# Editing a minibinder against a probable RuBisCO transcriptional regulator

A proline in a surface loop marked this site on the target, a probable RuBisCO transcriptional regulator. It lay between an exposed β-strand edge and a short stretch of helix. All the complexes described here were computer models, and the outcomes were predicted from them rather than measured.

Target sequence: MIDRRIKFRHIQCFVEIAHERSLKLAADKLSLTQPAISKTLKELEDIIGATLMTRNRAGIALTKQGKVFLHFAQISLASLQQGLDGVEKEGDHARATLKVGALPSVAASFIPPVVREFAELSPSVLVKIMDGPHGYLIERLKLGELDLVIGRLGRPDSMEGVSFTQLYSERVDLVVRRGHPLLKDPDVKRIVDWPVIYPPEGSAIRPLVERFMIANGVGEIPHRIESVSGAFGRLYTRQTDAVWIISSGVVQTETEDGTLVRLPFDSDITKGPVGLMTRPDTQQSAEVQIFLLAVQTVISDLDLTS

Starting minibinder, 67 residues: MKEKRPYTIKFYKEEIDGKRYYVASIEFYGSDDDEEDILVDLYFNIDGEDFSEDYILLLLLDFLDLY

In silico complex, binder last:
Amino acid sequence: MIDRRIKFRHIQCFVEIAHERSLKLAADKLSLTQPAISKTLKELEDIIGATLMTRNRAGIALTKQGKVFLHFAQISLASLQQGLDGVEKEGDHARATLKVGALPSVAASFIPPVVREFAELSPSVLVKIMDGPHGYLIERLKLGELDLVIGRLGRPDSMEGVSFTQLYSERVDLVVRRGHPLLKDPDVKRIVDWPVIYPPEGSAIRPLVERFMIANGVGEIPHRIESVSGAFGRLYTRQTDAVWIISSGVVQTETEDGTLVRLPFDSDITKGPVGLMTRPDTQQSAEVQIFLLAVQTVISDLDLTS
Amino acid sequence: MKEKRPYTIKFYKEEIDGKRYYVASIEFYGSDDDEEDILVDLYFNIDGEDFSEDYILLLLLDFLDLY
Repeated sequence: MIDRRIKFRHIQCFVEIAHERSLKLAADKLSLTQPAISKTLKELEDIIGATLMTRNRAGIALTKQGKVFLHFAQISLASLQQGLDGVEKEGDHARATLKVGALPSVAASFIPPVVREFAELSPSVLVKIMDGPHGYLIERLKLGELDLVIGRLGRPDSMEGVSFTQLYSERVDLVVRRGHPLLKDPDVKRIVDWPVIYPPEGSAIRPLVERFMIANGVGEIPHRIESVSGAFGRLYTRQTDAVWIISSGVVQTETEDGTLVRLPFDSDITKGPVGLMTRPDTQQSAEVQIFLLAVQTVISDLDLTS
Repeated sequence: MKEKRPYTIKFYKEEIDGKRYYVASIEFYGSDDDEEDILVDLYFNIDGEDFSEDYILLLLLDFLDLY
């Protein structure tokens, strides 16, 4: 049972202070004086019996308890806003839409759990997932056709006008079918003896894979297939002697269950950040805010299951 | 032991003295009350003789790995 002494004003003030990181700015936005908003925050903390925020040299900082409460307070306010929006939108256009760009590794591993969490929080929202090459998705983001993109950090020229927030890191794997001849006596220089599914120009991993090849003295690959398609790569690798060079997230399920086998080469040189890409300085919709909270929940679960 | 900082990067172009740059403006976030954010701007000259967009990505990635 929610304590009846907690008022909507308490929640609004707390969330706004956390957003602005400033009592003054939050008070201005809510049309309150700074003493009034400070009193409202103190009242909330007294009712909860915990300190939610402290002051440091960078401004307002959340405590651990403040981070927990903020997570659910934000969901509550965003859900109420979705409800209010739904009441105002009668007729054919009442349904909110969330449009997410997903690069191959996140589409195969990270995004499905996030969408599952999101759907529980916002069951009435239409979720649209678009996959594709890095440059294509970033252009759709810049044009406003996507609300956000998740994937590897791209080249600075393609990232112009985009904000990237780091979420986790991954590396590139070289994978083959079960029973592949390379597994008997692994030598990275011998991959040239087989077909290789290779990242195409413009993919985020291409320059990292090129650096890996140079560092390991791997020569020209005569039977090269260029593709970012997880569907093509997965099936072709299982049914042939191809070596598939792809982000670890694309093949995580298959390497865990053994249907594809990771070659034992050191690919640390290919490690790079996976993150959230957005348009900077734009107001995020309620749907985007809830999705980002779902992202944090999934990231927290990954830490706990390690 | 200090864990690596989470960060956000904003990307834009800038012109300084007739030369053009891609700028990666990085904010590395502090992890507790006493740890301040670190702000770093990296400039990559577009008009350089050996400019390569893949090369500047590799430089950026190597820089981010230090933090």

The binder's first strand, from Tyr7 to Phe11, paired with the target's strand from Gly161 to Gln166. Its helix lay across the target loop carrying Pro156 and reached the target's Pro207, Leu208 and Arg211. Each mutant was compared with the baseline, the best design up to that point.

## I9V + F11Y + L57E + L64M

Binder Ile9 paired with target Phe164, while Phe11 rested on the target's Leu153, Pro156 and Met159. In the binder's helix, Leu57 covered target Gly154 and Arg155, and Leu64 grazed Leu153.

This mutant ranked far worse. The binder adopted a different pose, with Met64 on target Pro156 and no lasting contact from Val9, Tyr11 or Glu57. Bringing a hydroxyl and a carboxylate into closely packed places probably cost too much in desolvation, although the edits could not be separated.

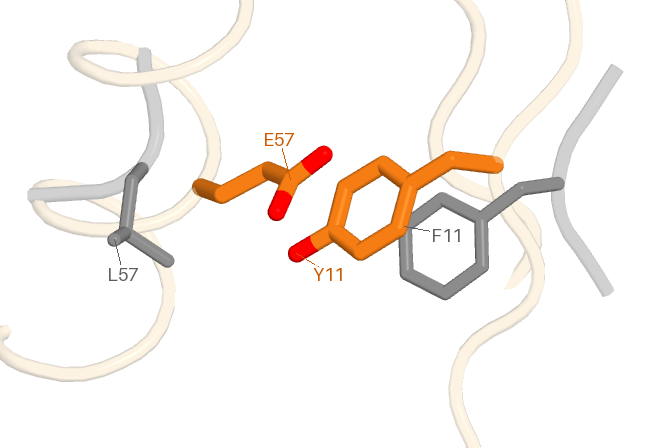
F11Y and L57E with the old binder laid onto the new pose, old side chains in gray and new in orange; target residues, blue elsewhere, are too distant to be drawn. Dashes in these pictures mark polar contacts in a single prediction; the text follows the consensus of the predictions, so the two can differ.

## K10N + E27H + L61I

Binder Lys10 formed a salt bridge with target Asp281, Glu27 had no steady partner, and Leu61 sat against the target's Leu208 and Pro273.

The combination ranked better and became the baseline. Asn10 hydrogen-bonded to target Ser163, Ile61 kept the leucine's partners, and His27 stayed out of the interface. Binder Leu57 also gained packing with target Leu153, as did binder Glu36 with target Arg57. A short amide may have suited the paired strands, or the isoleucine may have subtly reseated the helix.

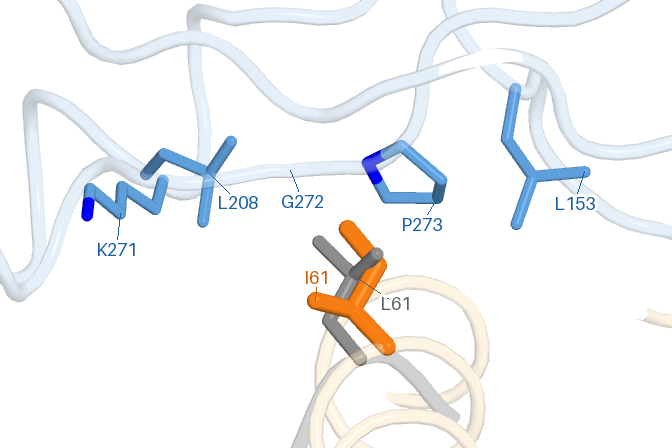
L61I beside target Leu153, Leu208 and Pro273.

## Y7F + D37E + L57G

Binder Tyr7 lay on target Phe164 and Gln166, Asp37 made a salt bridge with target Arg21, and Leu57 spanned the target loop from Leu153 to Arg155.

The ranking hardly moved. Phe7 kept the tyrosine's contacts and added target Pro273, whereas Glu37 lost the bridge and Gly57 only brushed the loop. Binder Ile9 lost its packing, and Asp33 and Glu36 gave up contacts too. The leucine was apparently dispensable, unless the new ring contact offset its loss.

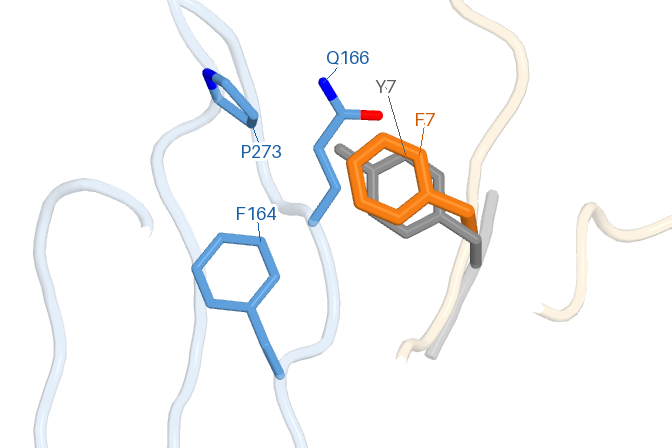
Y7F with target Phe164, Gln166 and Pro273.

## N10K + H27E + D41E + I61L

These edits restored the starting sequence apart from D41E. Binder Asn10 had bonded to target Ser163 and Ile61 had touched Leu208 and Pro273, while His27 and Asp41 had no regular partners.

The mutant ranked worse. Leu61 met the same target residues, but Lys10 only skimmed Val162, Ser163 and Asp281. Since Glu41 remained off the interface, the result supported the earlier trio of edits, with the Ser163 hydrogen bond as one plausible contributor.

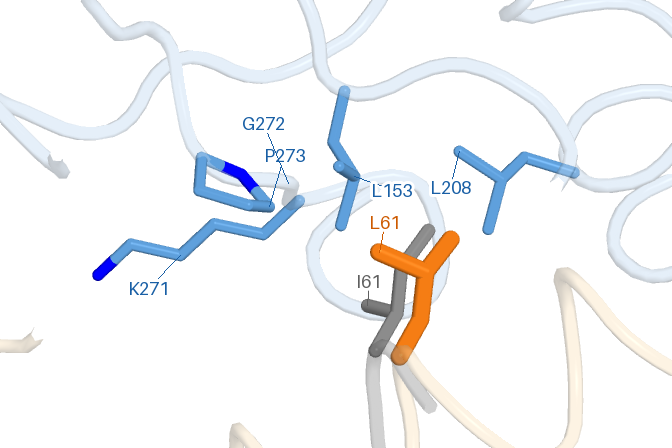
I61L beside target Leu153, Leu208 and Pro273.

## I9M + F11V + D54W + L57W

Binder Ile9 and Phe11 held the target's strand and adjoining loop. Asp54 formed a salt bridge with target Arg155 and leaned on Pro207, and Leu57 covered Leu153 to Arg155.

Together they ranked worse. Trp57 made extensive contacts, including hydrogen bonds to the backbone of target Leu153 and Gly154, and Met9 preserved its strand pairing. However, Val11 lost target Leu153, Pro156 and Val162, Trp54 lost the salt bridge, and binder Tyr22 and Ile56 came off Pro156. The added bulk seemingly could not replace a close fit around the proline.

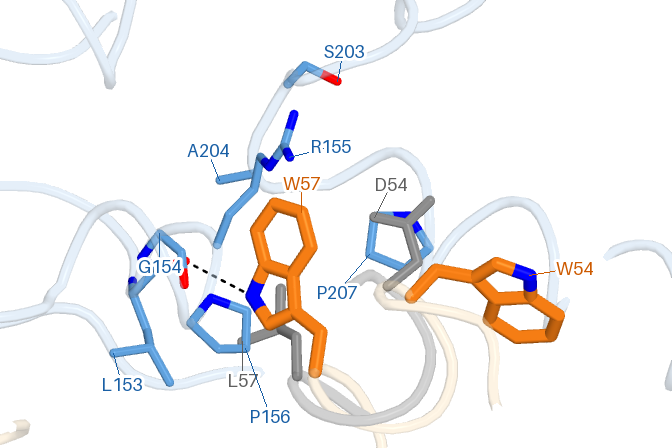
L57W and D54W near target Leu153 to Pro156, Ala204 and Pro207.

## F11L + D33T + E36Y

Besides its ring packing, binder Phe11 made backbone hydrogen bonds with target Gly161 and Val162. In the binder's acidic loop, Asp33 bonded to target Asn56, and Glu36 met target Arg57 and Ala58.

The result was a far worse ranking. The pose shifted, Leu11 had no steady contact, Thr33 merely grazed target Ala58, and Tyr36 lay against target Arg21. Leucine is hydrophobic too, so position 11 may have needed the size and flat face of a ring, though the loop edits could have contributed.

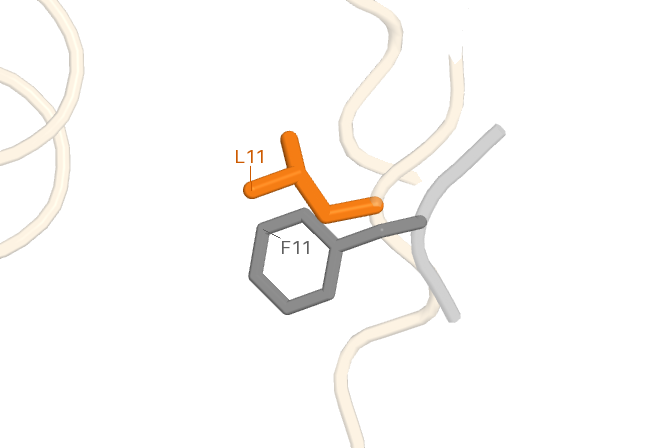
F11L with the old binder laid onto the new pose and no target residue near enough to draw.

## S31W + D32L + E36W + L57F

Binder Ser31 and Asp32 lightly touched target Lys67 and Asn56, respectively. Glu36 paired with the charge of target Arg57, and binder Leu57 lay along Leu153 to Arg155.

This mutant ranked about level with the baseline. Phe57 extended to target Pro156 and Pro207, but binder Ile61 lost target Leu208. Leu32 made a backbone hydrogen bond to Asn56, Trp36 kept the packing without the salt bridge, and Trp31 stayed marginal. The larger residues appeared to trade some contacts for others.

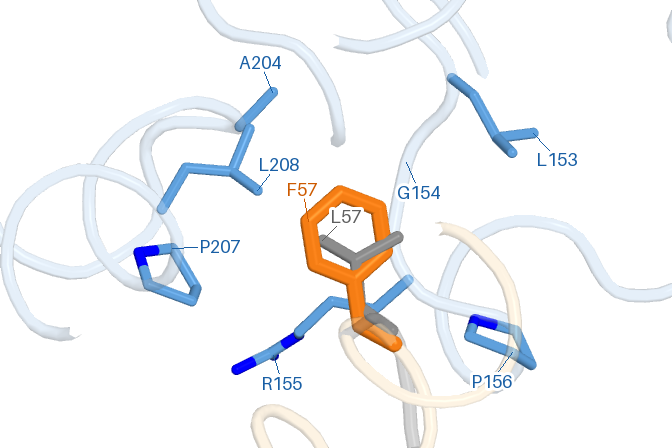
L57F among target Leu153 to Pro156, Pro207 and Leu208.

## E53K + L58I + D62H

Binder Glu53 lay against target Arg155 and the like-charged Asp157. Leu58 touched target Pro207, Leu208 and Arg211, and Asp62 formed a salt bridge with that last arginine.

The ranking was essentially unchanged. Lys53 made a salt bridge with Asp157, while His62 lost Arg211 and Ile58 no longer reached Leu208. Relief of repulsion at one end of the helix may have been cancelled by losses farther along.

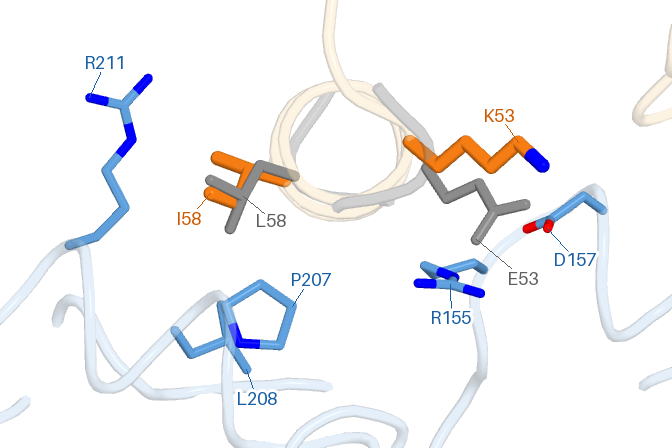
L58I and E53K with target Arg155, Asp157, Pro207, Leu208 and Arg211.

## F11Y + E36A + D37E + L60A

Binder Phe11 and Leu60 both pressed against target Leu153, while Glu36 and Asp37 formed salt bridges with target Arg57 and Arg21, respectively.

This set ranked far worse. Tyr11 retained target Pro156 and Met159 but lost Leu153 and the backbone bond to Val162. None of the other edited residues held a contact. Uncovering Leu153 and weakening the strand pairing were likely costs, alongside the missing salt bridges.

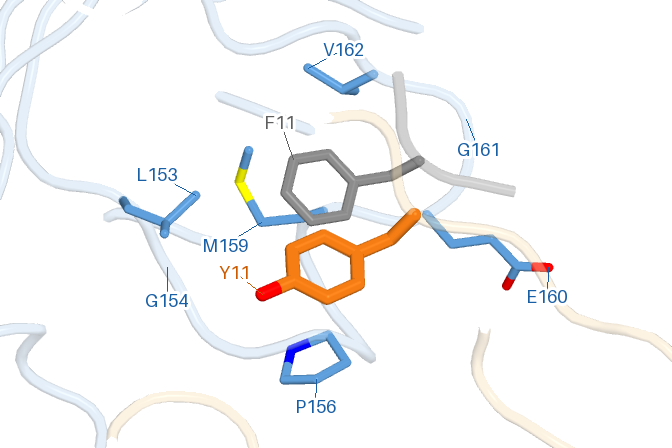
F11Y near target Leu153, Pro156, Met159, Gly161 and Val162.

## Y22A + D33T + E36R + E53K

Binder Tyr22 rested on target Pro156 and Asp157, with Glu53 close to the same aspartate. Asp33 and Glu36 engaged the target loop from Asn56 to Ala58.

The mutant ranked better, and all four edits were carried forward. Ala22 and Lys53 kept their predecessors' packing partners, while Thr33 and Arg36 made no stable contact. Lys53 formed no salt bridge this time, so any benefit there probably came from removing a negative charge near Asp157. E53K had also appeared in a neutral mutant, and could not take the credit alone.

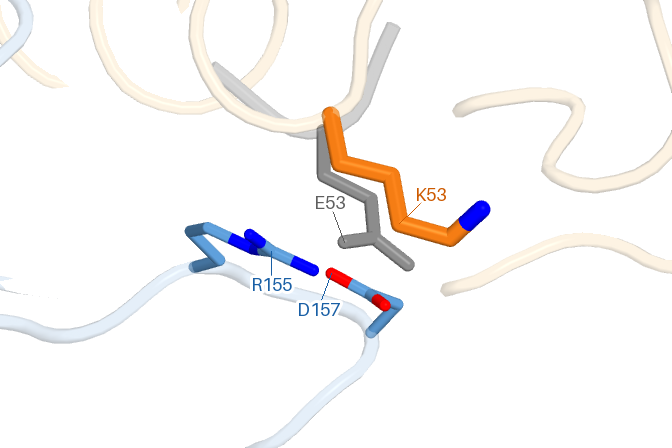
E53K beside target Arg155 and Asp157.

## P6E + D54I + L57E + L64V

Binder Pro6 grazed target Gln166, and Leu64 grazed Leu153 and Pro273. Asp54 held target Arg155 and Pro207, while Leu57 now covered Leu153 through Pro156.

Against the new baseline, this ranked far worse. Glu6 remained peripheral, but Ile54, Glu57 and Val64 all disengaged, and binder Lys53 came off target Arg155 and Asp157. As in the first mutant, glutamate at 57 accompanied a large drop, suggesting that this spot tolerated changes of size more readily than a negative charge.

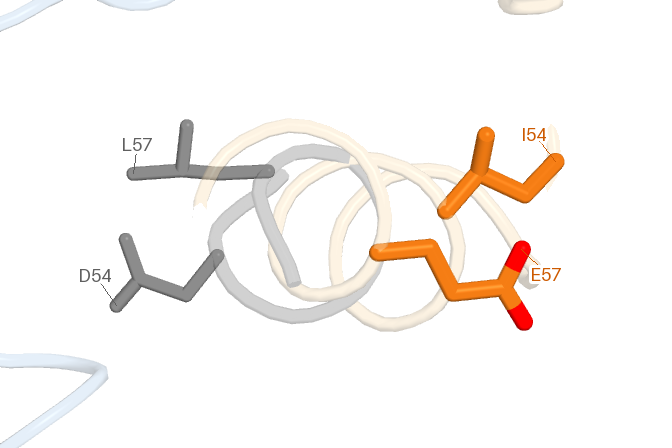
L57E and D54I with the old binder laid onto the new pose and no target residue within drawing distance.

## T8I + E35Q + K53L + I56A

Binder Thr8 and Glu35 hydrogen-bonded to target Thr165 and Asn56, respectively. Lys53 lay against target Arg155 and Asp157, and binder Ile56 against Pro156.

It ranked neither clearly better nor worse. Both hydrogen bonds disappeared, Ile8 settled against target Ser163, and Leu53 and Ala56 retained the existing packing partners. Position 53 therefore seemed not to require a positive charge.

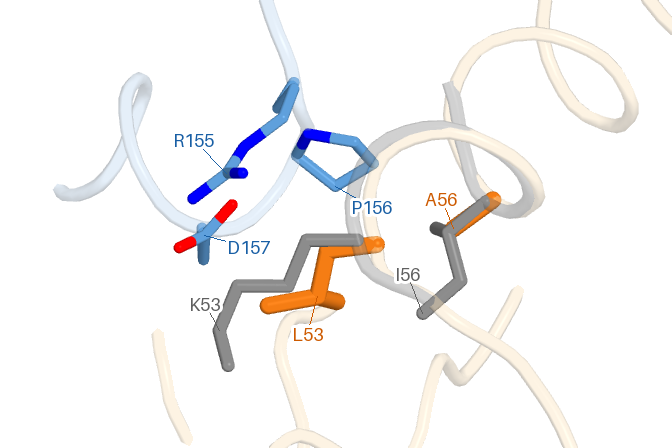
K53L and I56A with target Arg155, Pro156 and Asp157.

## Y12S + A22Y + K53V

Binder Tyr12 just reached target Glu160, Ala22 touched Pro156 and Asp157, and Lys53 touched Arg155 and Asp157.

The ranking came out worse. The new residues kept those partners, although binder Phe44 lost target Pro156. The restored tyrosine may have displaced that ring, and valine is a poor helix former, but the contacts did not settle the cause.

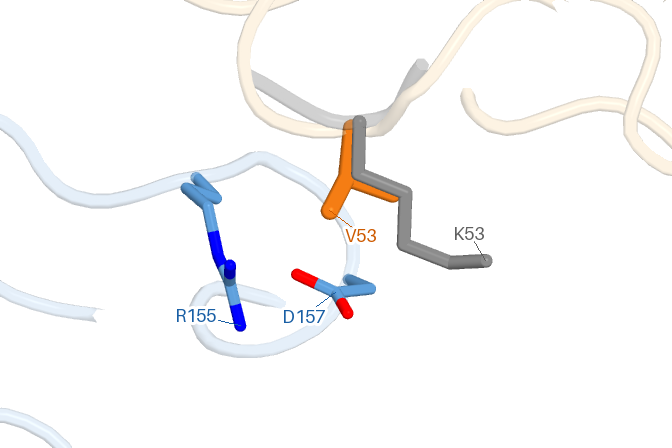
K53V beside target Arg155 and Asp157.

## A22Y + D34G + Y55E

Binder Ala22 sat on target Pro156 and Asp157, whereas Asp34 and Tyr55 had no consistent contact with the target.

This mutant ranked much like the baseline, which was kept. Tyr22 took the alanine's partners, Gly34 brushed target Asn56 to Ala58, and Glu55 stayed clear. Tyrosine thus seemed acceptable at 22, weakening the case that this position alone drove the earlier gain or loss.

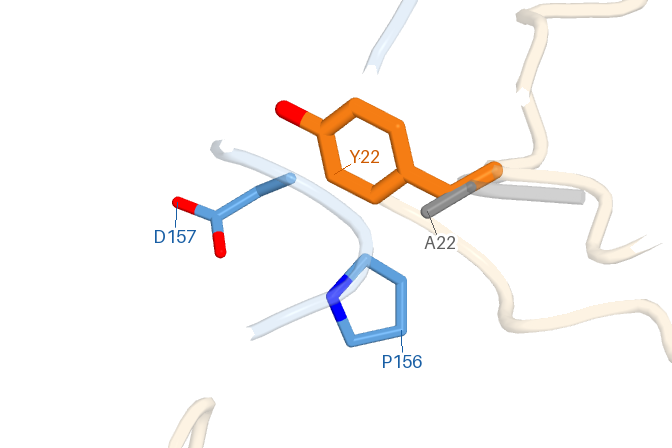
A22Y against target Pro156 and Asp157.

## K10N + Y22A + E27H + D33T + E36R + E53K + L61I

The best design combined K10N + E27H + L61I with Y22A + D33T + E36R + E53K. It ranked better than the start, and its interface was predicted with confidence.

Final sequence: MKEKRPYTINFYKEEIDGKRYAVASIHFYGSDTDERDILVDLYFNIDGEDFSKDYILLLLIDFLDLY

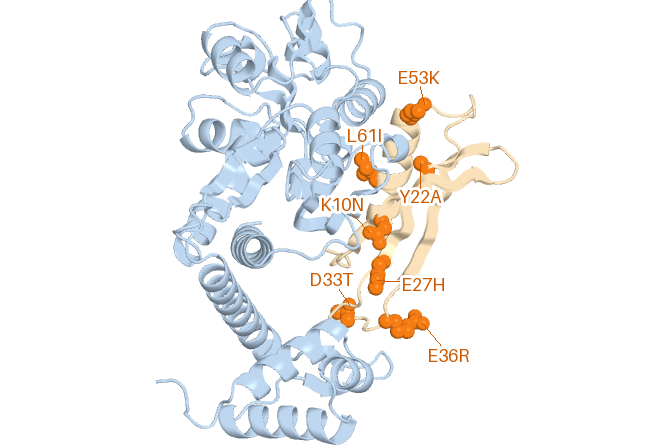
The whole final complex, with the target in pale blue, the binder in pale orange and side chains that differ from the start as orange spheres.

## What this target wanted from a binder

The predictions favored a binder strand, positions 7 to 11, paired with target Gly161 to Gln166. It carried an aromatic ring at 7, isoleucine at 9, asparagine at 10 and, most consistently, phenylalanine at 11 against target Leu153, Pro156 and Met159. Every mutant that replaced Phe11 ranked worse or far worse, though none changed it alone.

On the binder's helix, the models favored hydrophobic side chains at 57, 58, 60 and 61, aspartate at 54 facing target Arg155, and lysine or leucine at 53 near target Asp157. Positions 22 and 56 accepted small or large residues, and the contacts of the binder's acidic loop appeared exchangeable. The predictions argued against glutamate at 57, giving up Asp54 or uncovering target Leu153, and they offered no reward for bulk alone.